The surface we are looking at belongs to lipoprotein signal peptidase from Pseudomonadota, and it has two parts. One is a group of largely hydrophobic helices with a few polar and charged side chains among them. The other is a stretch of strands and loops, with aromatic rings and exposed backbone. A helical minibinder of 70 residues lies across both.

Here is the target: MKPRFALWVTFAVVVVILDQLTKQLMLNWLHEGDAVPMTDFFSLVLLYNRGAAFSFLAEHSGWQRWFFVGLAGVICLWLLRLTWRHQRERLQPFAFALIIGGAIGNVVDRLWHGAVVDFLYFHAGRYGWPAFNLADSAIFLGVCLMLWAQLRDARRQSAQENHS

And here is the starting binder: MSEKEKKEVKAFLEFLKKLKEILLPVEPDLGEQLDIIIKAYEKTGGKSLFPPADEMGQSGLYDILKKHLN

Folding the sequences together gives this model.
Amino acid sequence: MKPRFALWVTFAVVVVILDQLTKQLMLNWLHEGDAVPMTDFFSLVLLYNRGAAFSFLAEHSGWQRWFFVGLAGVICLWLLRLTWRHQRERLQPFAFALIIGGAIGNVVDRLWHGAVVDFLYFHAGRYGWPAFNLADSAIFLGVCLMLWAQLRDARRQSAQENHS
Amino acid sequence: MSEKEKKEVKAFLEFLKKLKEILLPVEPDLGEQLDIIIKAYEKTGGKSLFPPADEMGQSGLYDILKKHLN
Repeated sequence: MKPRFALWVTFAVVVVILDQLTKQLMLNWLHEGDAVPMTDFFSLVLLYNRGAAFSFLAEHSGWQRWFFVGLAGVICLWLLRLTWRHQRERLQPFAFALIIGGAIGNVVDRLWHGAVVDFLYFHAGRYGWPAFNLADSAIFLGVCLMLWAQLRDARRQSAQENHS
Repeated sequence: MSEKEKKEVKAFLEFLKKLKEILLPVEPDLGEQLDIIIKAYEKTGGKSLFPPADEMGQSGLYDILKKHLN
């Protein structure tokens, strides 16, 4: 039973590794602002996302940046604790591992580059989805699955109460 | 349009807003990107999740890609 926690942690580590490998491949191949059309609706790009977290740190230099770094750490530790509690299930710990792995992947970028590396760009005509990366995909999917699991668990608890 | 479609759009919009609230502390930049998508969905009445590139601060990227695609 304890080996299931180790498997989920290993999955989170694999997510970080794949995220960092894909980012490193793009950094070796492309320069900032480059774009390689792959299809009519998908292109590889190289962008540094210096968004709200970076802007906030720049405006409030000093203690505020450590607050946000600490907050991310607390969230990841909380999700690790939840992964331990739910390690025998499949959906919840899978979701948590995705979120943890993706969050760490983007934190690594902020530490190394001062910005998150984005390289996936989907577009159709004049419309486009904001550029993102594998870590963003993992976090997004993980949160969606976590919310779905909460709905499922609420329904299961209601059914158990009816059997009592 | 129909009441069923309006209800589905509202429900999905509320889901996206909840998703943003959860994402912001984990990854602020992803939360901001989702906010852009939420605004596009509201603006189109639930017809599109894809924002116009020239309205999203990535218009320079879109223009560069448009030249390469043509």

Every structure and outcome that follows is computed, and no binding has been measured.

We begin with valine in place of Leu49, in a binder loop. Compared with the starting design, this binder shows essentially no change in predicted affinity. Leucine only grazes the target's Trp129, while valine rests against it, and the binder's Asp54 gains a salt bridge to the target's Arg126. These additions bring no clear benefit, so leucine stays.

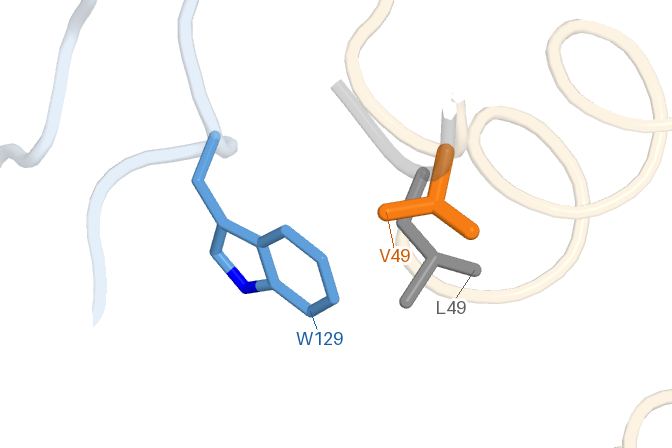
Valine in place of Leu49 beside the target's Trp129, with the old side chain gray, the new one orange and target residues blue. Each close-up shows one of several predicted models, with close polar atoms joined by dashes; only those that persist from model to model count as bonds in the text.

The next trial pairs isoleucine in place of Phe15 with tyrosine in place of Glu27. For binding, the pair is predicted to be detrimental. Phe15, on the binder's first helix, lies against the target's Leu147. Glu27, in the following loop, hydrogen bonds to the target's Asn106 and forms a salt bridge with its Arg110. The variant cannot be placed reliably, so its contacts are unknown. Losing the charge is a plausible cause, but we cannot separate the mutations, and neither is kept.

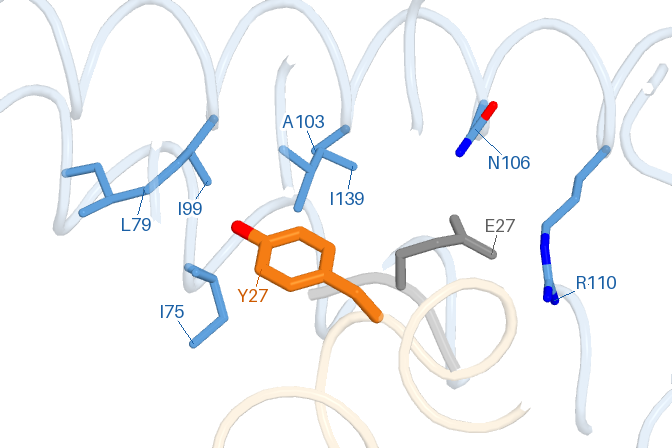
Tyrosine in place of Glu27, with target residues including Asn106, Arg110 and Ile139.

If we introduce isoleucine in place of Val26, binding is expected to improve. At the end of the binder's first helix, valine touches the target's Ile139. Isoleucine, one carbon larger, holds that contact and also reaches the target's Ile75 and Ile99, probably filling a hydrophobic hollow more completely. This becomes the best design so far.

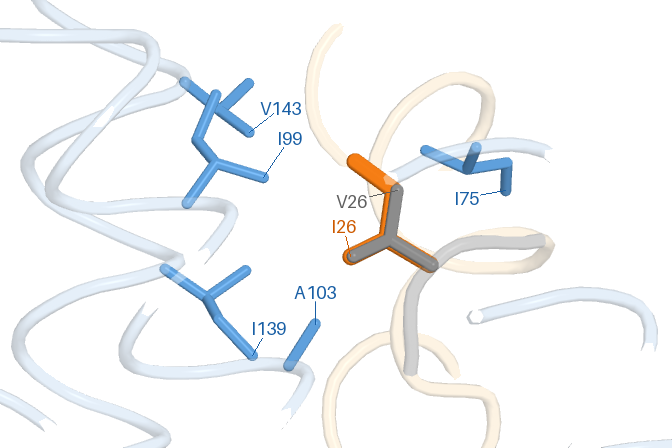
Isoleucine in place of Val26, among the target's Ile75, Ile99, Ala103, Ile139 and Val143.

Now take tyrosine in place of Ile64, on the binder's third helix. The computed verdict is that it makes little difference. Isoleucine sits on the target's Ala35 and Val45, whereas tyrosine sits on its Asp34 and Ala35. That looks like an even trade along the strands, and we keep isoleucine.

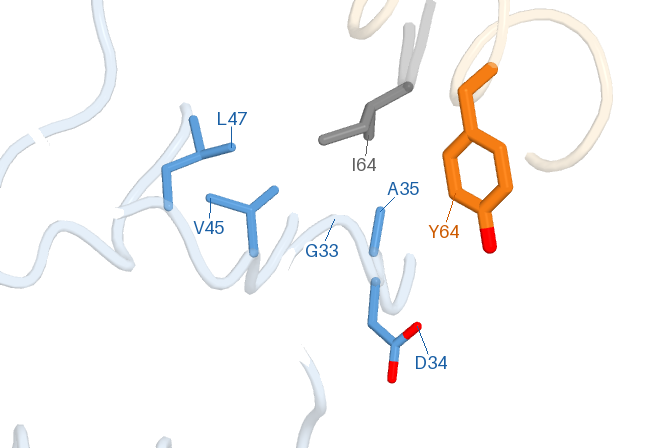
Tyrosine in place of Ile64, near the target's Asp34, Ala35 and Val45.

The variant with leucine in place of Ile64 should, by prediction, bind about as well as the best design so far. Leucine also gives up the target's Val45, settling against its Gly33, Asp34 and Ala35. This position seems to accept several bulky shapes, and isoleucine again remains.

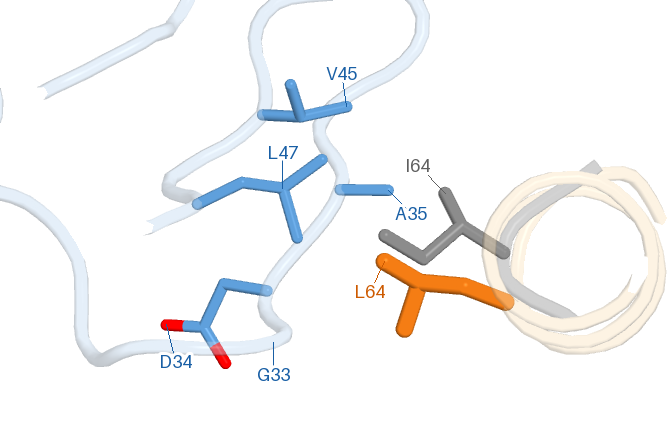
Leucine in place of Ile64, near the target's Gly33, Asp34, Ala35 and Val45.

Compared with the best design so far, the binder carrying leucine in place of Ala53 shows about the same modelled affinity. This loop residue makes a backbone-to-backbone hydrogen bond with the target's Arg126. Leucine preserves it and adds packing on that arginine, while some packing elsewhere disappears. Presumably the backbone bond matters more than the side chain, and we stay with alanine.

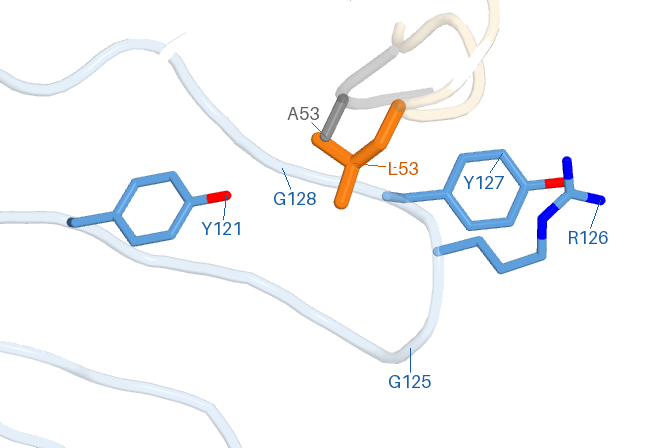
Leucine in place of Ala53, alongside the target's Gly125, Arg126 and Tyr127.

We return to the third helix with histidine in place of Leu65. For binding, this mutation is predicted to be strongly beneficial. Leucine lies against the target's Tyr121, His123 and Arg126. Histidine instead hydrogen bonds to the target's Tyr121 and to the backbone of its Gly125. The likely explanation is that this edge of the target offers polar partners that an imidazole ring can satisfy and a hydrocarbon cannot. We carry histidine forward.

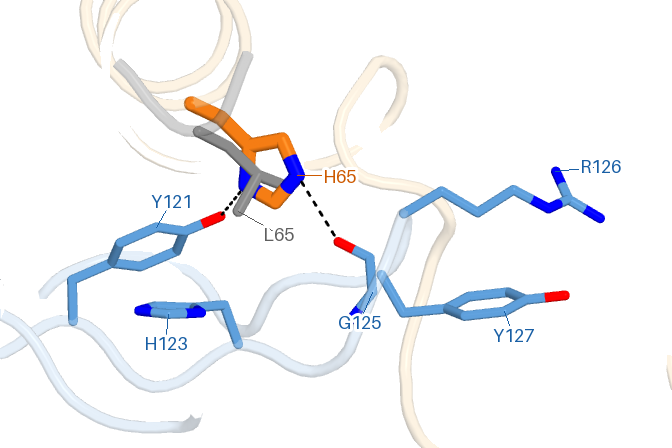
Histidine in place of Leu65, with the target's Tyr121, His123, Gly125 and Arg126.

If we put alanine in place of Glu27, binding is expected to weaken greatly. Alanine still touches the target's Ile139, but the hydrogen bond to its Asn106 and the salt bridge to its Arg110 are gone. The mutation also removes a negative charge from beside the target's Asp136, yet any relief is apparently small next to those losses. Glutamate stays.

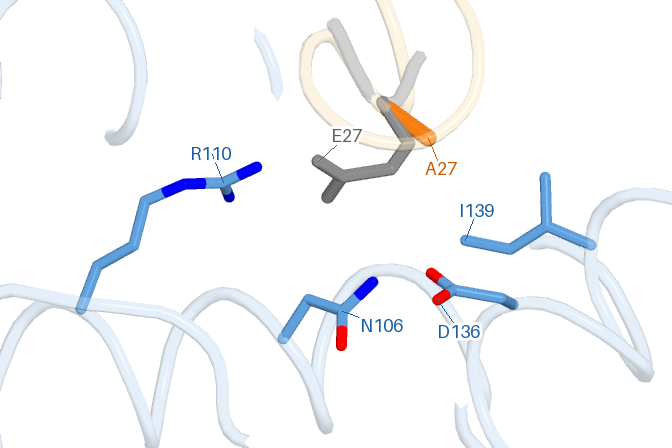
Alanine in place of Glu27, facing the target's Asn106, Arg110, Asp136 and Ile139.

Next comes asparagine in place of Pro51, and the computed verdict is detrimental. Both loop residues make a backbone hydrogen bond with the target's Gly128, but only proline also packs against it. Farther off, the binder's Leu61 loses the target's Val45, Pro130 and Ala131, although other contacts appear. Proline's rigid ring may hold the loop in a shape that seats this part of the binder, and we retain it.

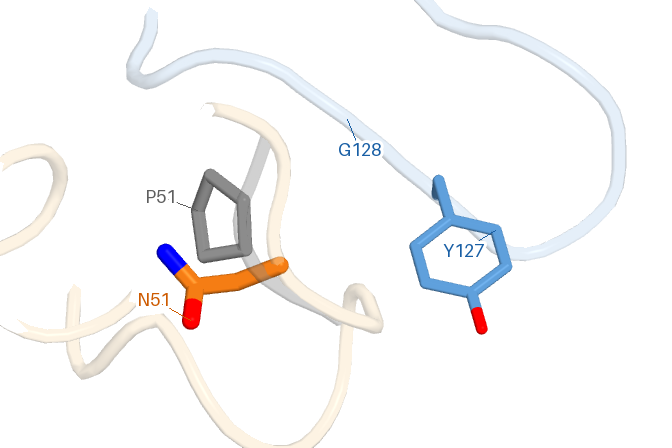
Asparagine in place of Pro51, beside the target's Tyr127 and Gly128.

The variant with serine in place of Glu27 is predicted to bind less tightly than the best design so far. Its hydroxyl keeps a hydrogen bond to the target's Asn106, but the salt bridge with Arg110 and the packing on Ile139, both on the target, are lost. The penalty is milder than with alanine, suggesting that hydrogen bond and charge each contribute. Serine is set aside.

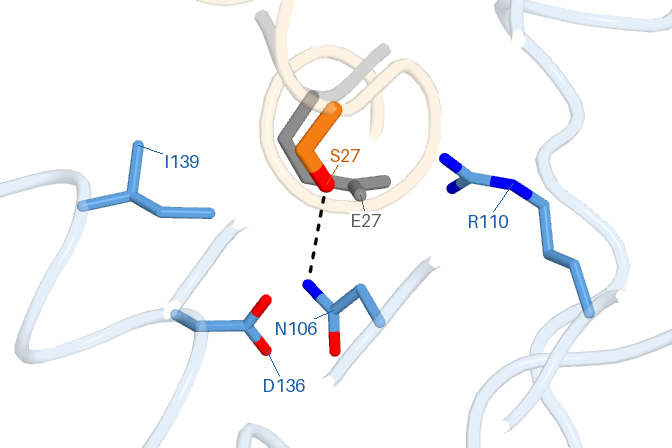
Serine in place of Glu27, facing the target's Asn106, Arg110, Asp136 and Ile139.

This trial combines isoleucine in place of Leu23 with phenylalanine in place of Leu69. Against the best design so far, the binder shows a gain in predicted affinity. On the first helix, isoleucine keeps leucine's contacts with the target's Phe140 and Val143 and adds its Ile139. At the binder's tail, phenylalanine keeps the target's Pro37, Ser43, Tyr121 and His123 and adds its Ala35. Fuller packing at either site could be responsible, and both mutations go forward.

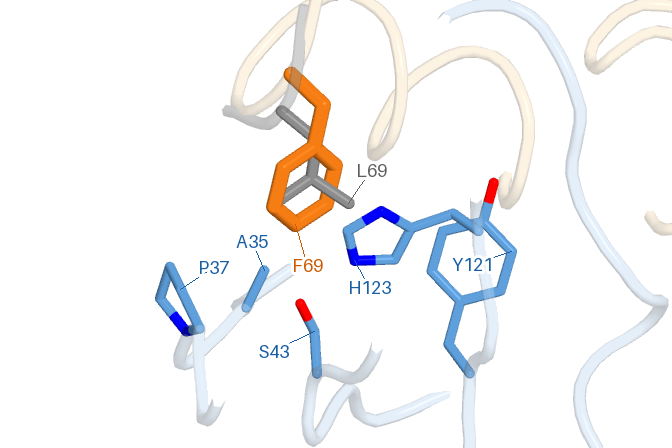
Phenylalanine in place of Leu69, with the target's Ala35, Pro37, Ser43, Tyr121 and His123.

Consider alanine in place of Ile26 together with leucine in place of Asn70. For binding, the combination is computed to be detrimental. Alanine loses isoleucine's hold on the target's Ile75, Ile99 and Ile139 and merely brushes the helices. At the binder's terminus, asparagine has no consistent partner, while leucine meets the target's Arg126. An emptied hollow would fit our earlier comparison of valine and isoleucine, though this trial does not isolate it. We keep neither mutation.

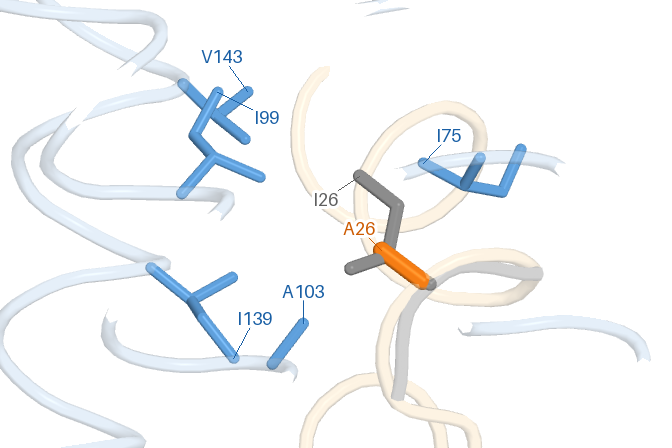
Alanine in place of Ile26, among the target's Ile75, Ile99, Ala103 and Ile139.

If we introduce tryptophan in place of Glu27 and phenylalanine in place of Leu30, binding is expected to weaken sharply. Beforehand, glutamate engages the target's Asn106 and Arg110, and leucine, on the second helix, lies against the target's Asp136 and Ile139. Afterward there is no trustworthy arrangement to inspect. Two large rings may crowd the site while removing its salt bridge, but that is inference. Both are dropped.

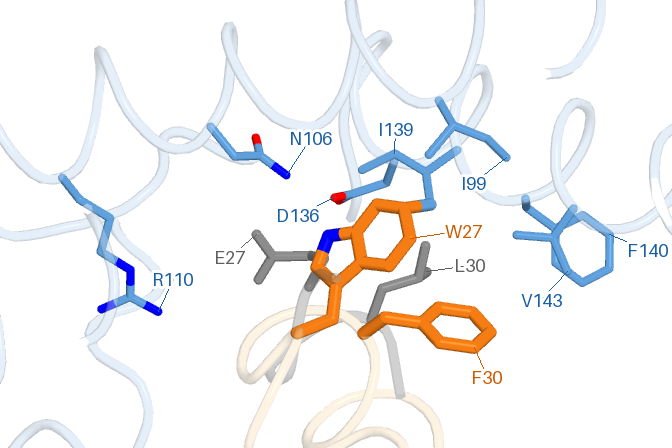
Tryptophan in place of Glu27 and phenylalanine in place of Leu30, near the target's Asn106, Arg110, Asp136 and Ile139.

For asparagine in place of Gln33, also on the second helix, the predicted effect is inconsequential. The shorter amide still touches the target's Pro130 but no longer hydrogen bonds to the backbone of its Ala131. Meanwhile the binder's Leu49 settles onto the target's Trp129. Either the bond contributes little or its loss is offset, and glutamine remains.

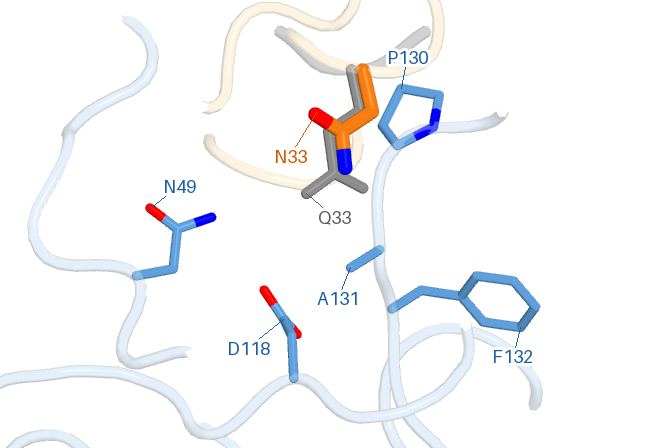
Asparagine in place of Gln33, near the target's Pro130, Ala131 and Phe132.

The variant with glutamate in place of Leu30 should, as modelled, bind about as well as the best design so far. Like leucine, it lies against the target's Asp136 and Ile139, but it brings a negative charge close to that aspartate, and the binder's Leu34 loses the target's Phe140. We might expect a penalty, and the contacts do not explain its absence. Leucine stays.

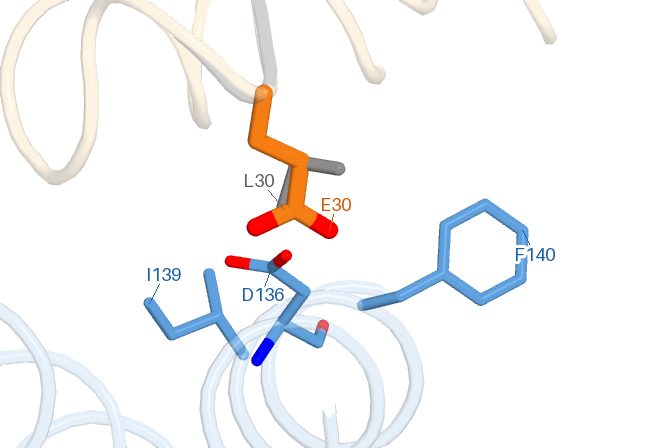
Glutamate in place of Leu30, beside the target's Asp136, Ile139 and Phe140.

Compared with the best design so far, the binder carrying leucine in place of Ile22 shows no real change in computed affinity. From the first helix, either isomer covers the target's Val143 and Leu147, so hydrophobic character may matter more here than branching. The mutation is not adopted.

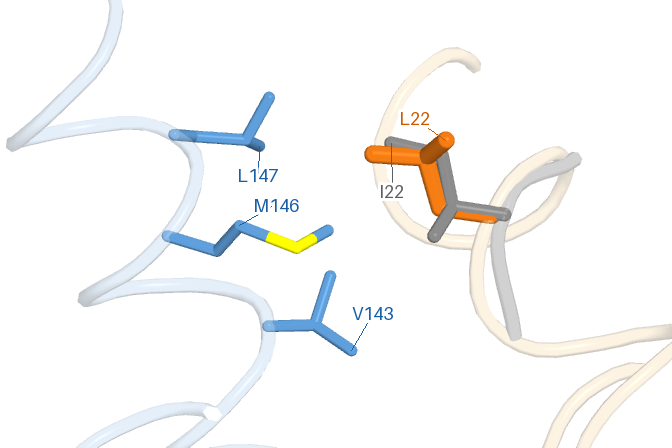
Leucine in place of Ile22, beside the target's Val143, Met146 and Leu147.

The best design overall therefore carries isoleucine in place of Leu23, isoleucine in place of Val26, histidine in place of Leu65 and phenylalanine in place of Leu69. It is predicted to bind far better than the start, and its interface is modelled with confidence.

Here is its sequence: MSEKEKKEVKAFLEFLKKLKEIILPIEPDLGEQLDIIIKAYEKTGGKSLFPPADEMGQSGLYDIHKKHFN

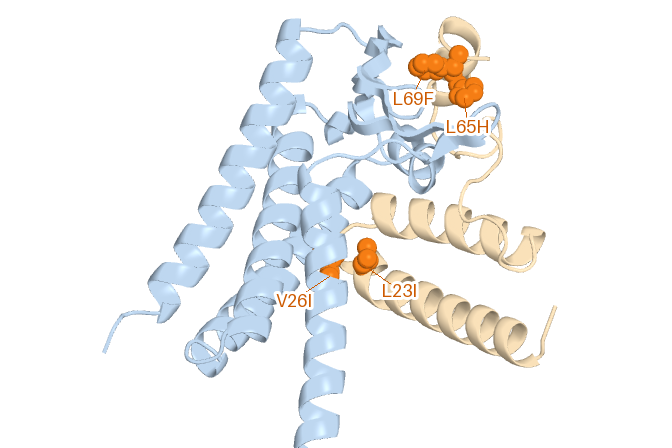
The whole final complex, with the target pale blue, the binder pale orange and the side chains that differ from the start as orange spheres.

So what does this target want from a binder? Against its helices, the predictions favor a hydrophobic face built from the binder's Leu19, Ile22, Ile23 and Ile26, with the last large enough to reach the target's Ile75 and Ile99. Right beside that face, they favor glutamate at binder position 27, paired with the target's Asn106 and Arg110.

Along the strands and loops, they favor backbone hydrogen bonds from binder positions 51 and 53, with proline at 51, and a histidine at 65 that bonds to the target's Tyr121 and Gly125. Phenylalanine at binder position 69 and isoleucine at 23 are supported only as a pair. Binder positions 22, 30, 33, 49, 53 and 64 tolerate the single mutations tried, without gaining from them. What the predictions advise against is giving up the glutamate at 27, replacing the proline at 51 with asparagine and, less certainly, shrinking position 26 to alanine or putting large rings at 27 and 30 together.